The site on this target, a DDE superfamily endonuclease from Thermaceae, poses a mixed chemical problem. A helical face scatters nonpolar patches among charged and amide side chains, while the neighbouring strands present a tryptophan between arginines. A binder has to cover the greasy parts without stranding the polar groups around them.

The target sequence is: MEKGGLKALIADELNRLGKTMGDALAQIGFSDEMRLGLLGQVRRVLAPRGVKVVQRVQREYQYAYLLLAVIPAIGQLRWRWIPRMKQDHLKPVLEQWALAINVWDGAGVHRGRSLCELSGSRIIQPAYSPELNPAERVFEEVRRAIEGKVYPSLEHKRLAAEQFLTQLAADPTRVKQLCFWPWIQEALCVTSS

The starting binder is a 121-residue nanobody: QVQLVESGGRLVQTGGSLRLSCAASGDISSIRIMGWFRQAPGKEREFVAAIYVDVDYSYYADSVAGRFTISRDNAKNTVALQMNSLKPEDTAIYYCAAADESFSPNFLDYWGQGTQVTVSS

Numbering runs sequentially along each chain, with no antibody scheme. Nothing here is measured: every structure and every effect on binding comes from a predictive model. Each candidate is built on, and compared with, the best design so far, called the reference.

## Candidate 1: position 54

With D to S at position 54, the nanobody is expected to be a much weaker binder. This CDR2 aspartate has no lasting contact with the target, yet the serine version cannot be placed reliably. The contacts do not explain this, though the aspartate may help shape its loop.

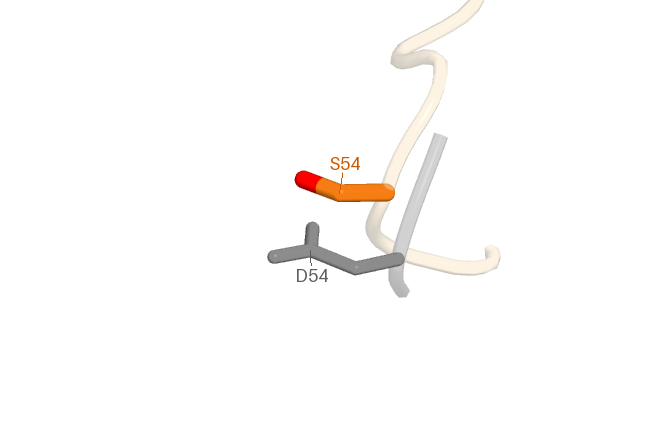
D to S at position 54, with the old side chain gray and the new one orange; target residues, blue in these close-ups, are too distant to appear here. Dashes in these pictures mark polar contacts in a single prediction; a bond that most other predictions lack is treated as absent in the text.

## Candidate 2: position 57

Y to F at position 57 is expected to weaken binding sharply. In the reference, this CDR2 tyrosine lies against the target's L159 and hydrogen bonds to its Q163 and the backbone of its A160. Phenylalanine keeps the ring but lacks the hydroxyl, and the model finds no dependable arrangement for it. The hydroxyl probably anchors the ring to the helix.

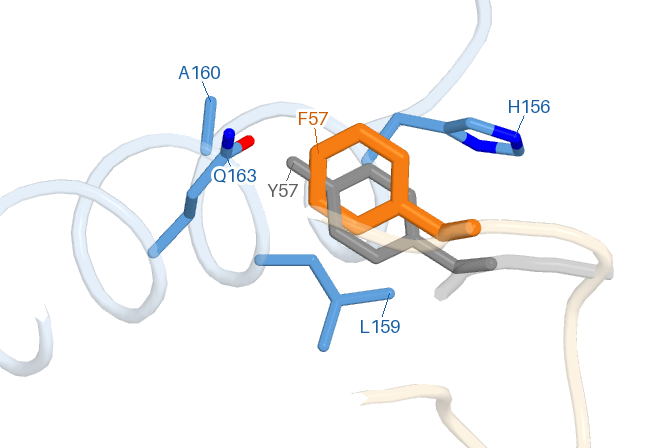
Y to F at position 57, beside target residues H156, L159, A160 and Q163.

## Candidate 3: position 59

A far weaker binder is expected from Y to N at position 59. The tyrosine, also in CDR2, covers the target's Q163 and T166 and hydrogen bonds to T166. With asparagine, the binding geometry becomes uncertain. Its short amide can form hydrogen bonds, but plausibly lacks the reach and surface of the ring.

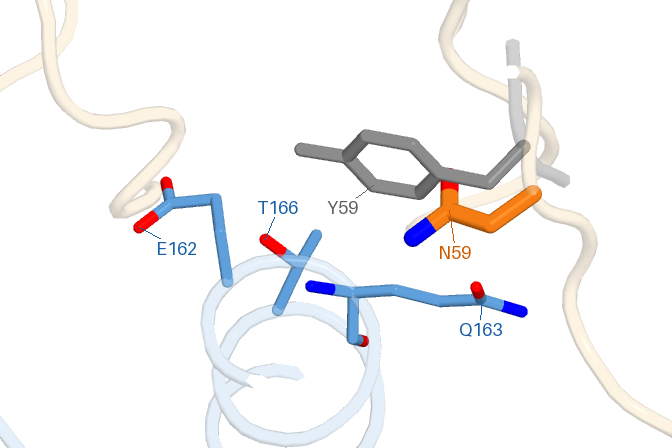
Y to N at position 59, with target residues E162, Q163 and T166.

## Candidate 4: position 59

The edit Y to Q at position 59 is likewise expected to give a much weaker binder. Glutamine reaches further than asparagine, yet no trustworthy complex emerges to replace the tyrosine's contacts with the target's Q163 and T166. Taken together, the amides suggest that the broad, rigid ring matters and that hydrogen bonding ability alone is insufficient.

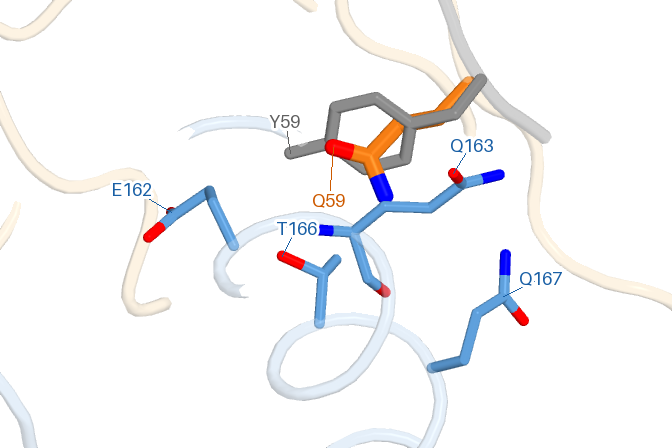
Y to Q at position 59, near target residues E162, Q163, T166 and Q167.

## Candidate 5: position 104

After S to G at position 104, expected binding drops steeply. This CDR3 serine rests against the target's W79, whereas the glycine version has no well-defined placement. Removing the side chain gives up that contact and probably loosens the loop.

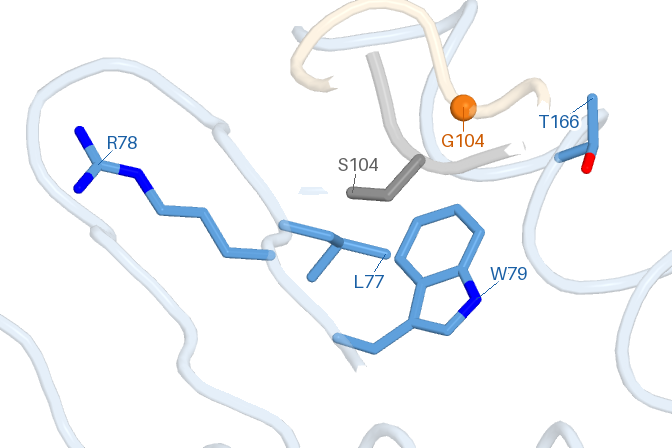
S to G at position 104, facing target residues L77, R78, W79 and T166.

## Candidate 6: position 107

F to Y at position 107 is expected to make a weaker binder. The CDR3 phenylalanine sits against the target's R78, Q96 and W97, and the model is unsure how the tyrosine version docks. The added hydroxyl may make the rigid side chain too long for this spot.

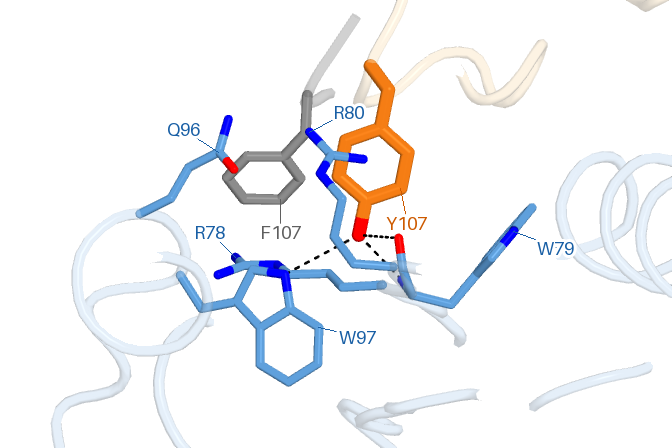
F to Y at position 107, among target residues R78, W79, R80, Q96 and W97.

## Candidate 7: position 32

Swapping R to Y at position 32 leaves what is expected to be a far weaker binder. The CDR1 arginine forms a salt bridge with the target's E155, although it also lies near the target's positive R158. Tyrosine yields no credible complex. It removes the repulsion and the attraction together, and the attraction appears to matter more.

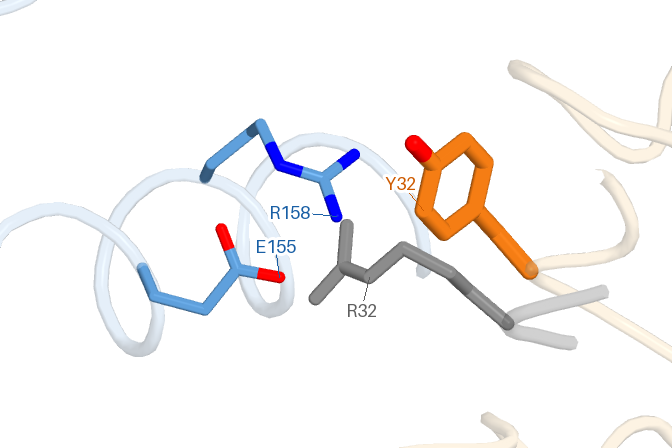
R to Y at position 32, with target residues E155 and R158.

## Candidate 8: position 107

With F to L at position 107, expected binding is about unchanged. Leucine touches the target's R78, Q96 and W97 as phenylalanine does, and its backbone adds a hydrogen bond to the target's R80. An aromatic ring therefore seems unnecessary here. With no clear gain, the starting design remains the reference.

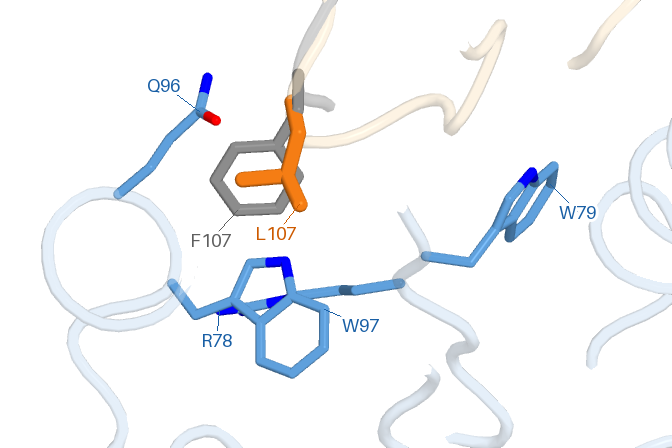
F to L at position 107, beside target residues R78, W79, Q96 and W97.

## Candidate 9: position 57

The candidate with Y to I at position 57 is expected to be a much weaker binder. Isoleucine could in principle suit the target's L159, but its side chain cannot replace the tyrosine's hydrogen bonds to the target's A160 and Q163, and the model settles on no position for the nanobody. As with phenylalanine, nonpolar surface alone looks inadequate.

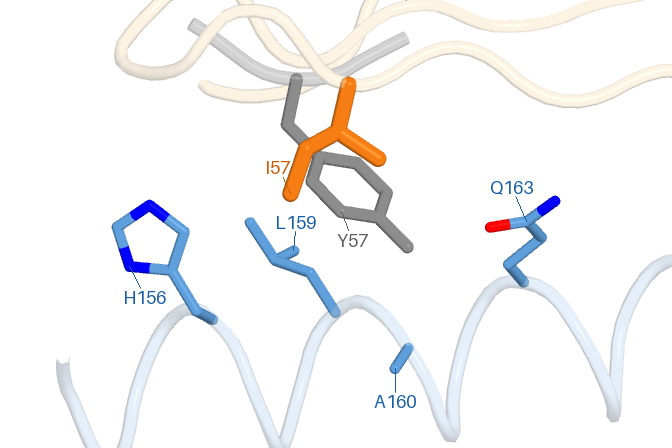
Y to I at position 57, near target residues H156, L159, A160 and Q163.

## Candidate 10: position 102

S to V at position 102 is expected to cost a great deal of binding strength. This CDR3 serine touches the target's W79 and hydrogen bonds to its backbone. Valine has no hydroxyl, and its complex is too uncertain to interpret. In this version of the loop, the serine may be a necessary tether to the strand.

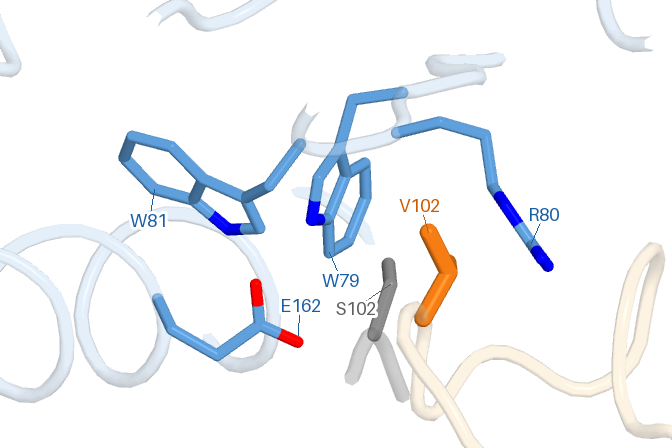
S to V at position 102, overlaid on the reference's pose, with target residues W79, R80, W81 and E162.

## Candidate 11: position 104

With S to N at position 104, the nanobody is expected to be a much stronger binder. Asparagine keeps the serine's contact with the target's W79 and adds a hydrogen bond to the backbone of its L77. The longer polar side chain seems to fasten CDR3 to the strand, which fits the loss seen with glycine.

Nearby, the binder's E101 and P105 gain contact with the target's W81 and A170 respectively, and the backbone of the binder's F103 hydrogen bonds to the target's T166. The backbone of framework residue Y60 loses its hydrogen bond to the target's Q167. This candidate becomes the reference.

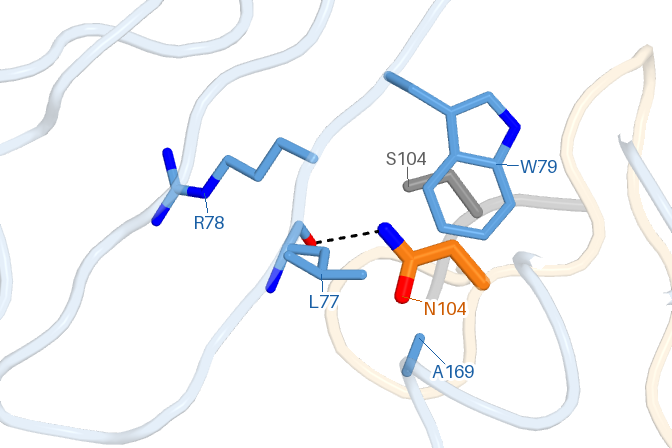
S to N at position 104, facing target residues L77, R78, W79 and A169.

## Candidate 12: position 107

Little change in binding is expected from F to E at position 107. Glutamate keeps contact with the target's R78, gives up Q96 and W97, and forms a salt bridge with R80. Meanwhile the binder's D100 loses its own salt bridge to that arginine, and its E101 leaves the target's W81. The new charge pair appears merely to replace an old one, and the reference keeps phenylalanine.

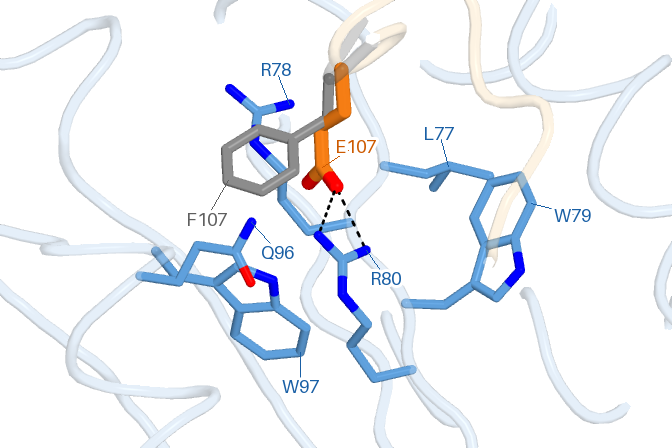
F to E at position 107, among target residues L77, R78, W79, R80, Q96 and W97.

## Candidate 13: position 55

V to Y at position 55 produces what is expected to be a far weaker binder. The CDR2 valine nestles against the target's L159. Tyrosine instead lies against the target's E155 and hydrogen bonds to it. A compact nonpolar contact with leucine is apparently worth more than this polar one, and the ring may be too large to take the valine's place.

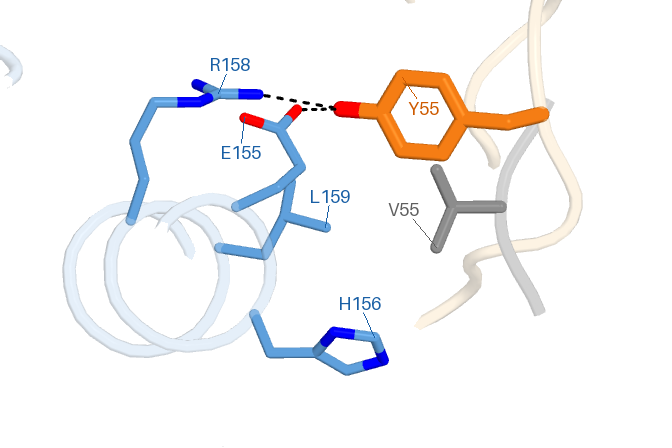
V to Y at position 55, with target residues E155, H156, R158 and L159.

## Candidate 14: position 102

S to V at position 102, now on the reference carrying N104, is expected to give a stronger binder. The serine's hydrogen bonds to the target's W79 disappear, and valine sits against both W79 and R80. The binder's R32 gains a salt bridge and its Y52 a hydrogen bond, each with the target's E162, while its Y59 reaches the target's Q167. The binder's D100 and E101 lose their contacts with the target's R80 and W81 respectively.

This edit is expected to weaken the starting design badly, and the only difference in background is position 104. Plausibly, once N104 holds the strand, position 102 can trade hydrogen bonding for nonpolar contact. This candidate becomes the reference.

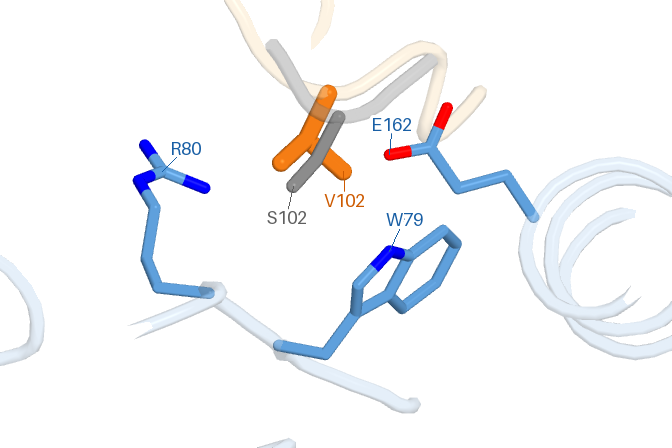
S to V at position 102, beside target residues W79, R80 and E162.

## Candidate 15: position 52

For Y to S at position 52, expected binding stays roughly level. In this CDR2 position, serine still touches the target's L159 but loses the tyrosine's hydrogen bond to E162. The binder's V55 gains contact with the target's E155 and H156, while its D54 moves near the like-charged E155. The binder's salt bridges from R32 to the target's E162 and from E101 to the target's R80 go, as does its Y59 contact with the target's Q167. The contacts do not explain why these losses cost so little. The reference keeps tyrosine.

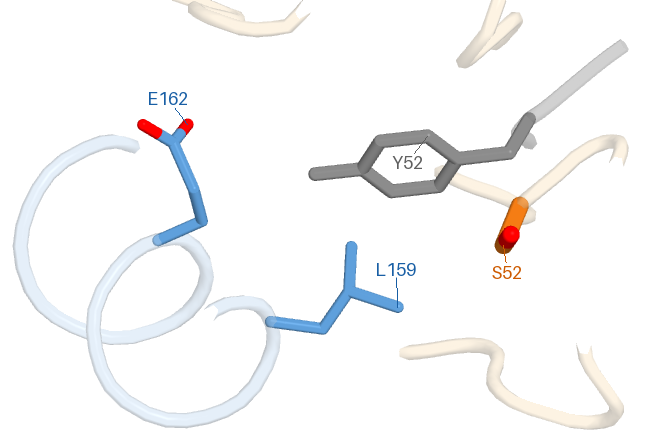
Y to S at position 52, with target residues L159 and E162.

## What this target wants

The best design is candidate 14, carrying S to N at position 104 and S to V at position 102. Its modelled interface is confident, and it is expected to be a much stronger binder than the starting design.

Its sequence is: QVQLVESGGRLVQTGGSLRLSCAASGDISSIRIMGWFRQAPGKEREFVAAIYVDVDYSYYADSVAGRFTISRDNAKNTVALQMNSLKPEDTAIYYCAAADEVFNPNFLDYWGQGTQVTVSS

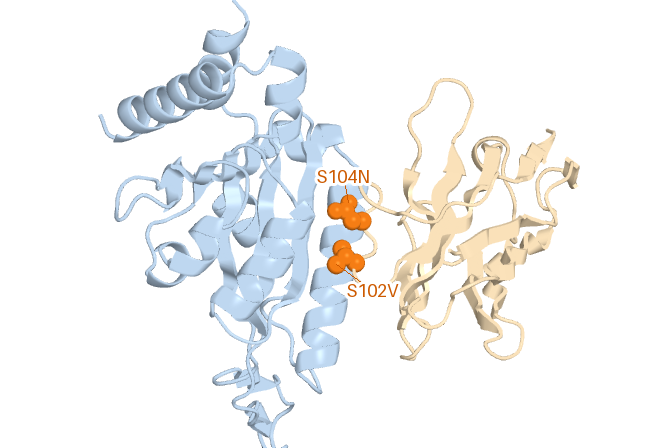
The whole final complex, with the target pale blue, the binder pale orange and the side chains that differ from the start as orange spheres.

Along the target's helix, the predictions favor tyrosines at binder positions 57 and 59, combining ring contact with hydrogen bonds to the target's Q163 and T166. They also favor a compact nonpolar residue at 55 against the target's L159, arginine at 32 near the helix's glutamates, and keeping aspartate at 54.

At the strand, they favor asparagine at 104, reaching the backbone of the target's L77, and valine at 102 against its W79 and R80, but valine only with that asparagine present. Binder positions 52 and 107 look more forgiving, accepting serine at 52 and leucine or glutamate at 107 without gain. The predictions argue against glycine at 104, tyrosine at 32, 55 or 107, and replacements at 57 or 59 that offer only nonpolar surface or only an amide.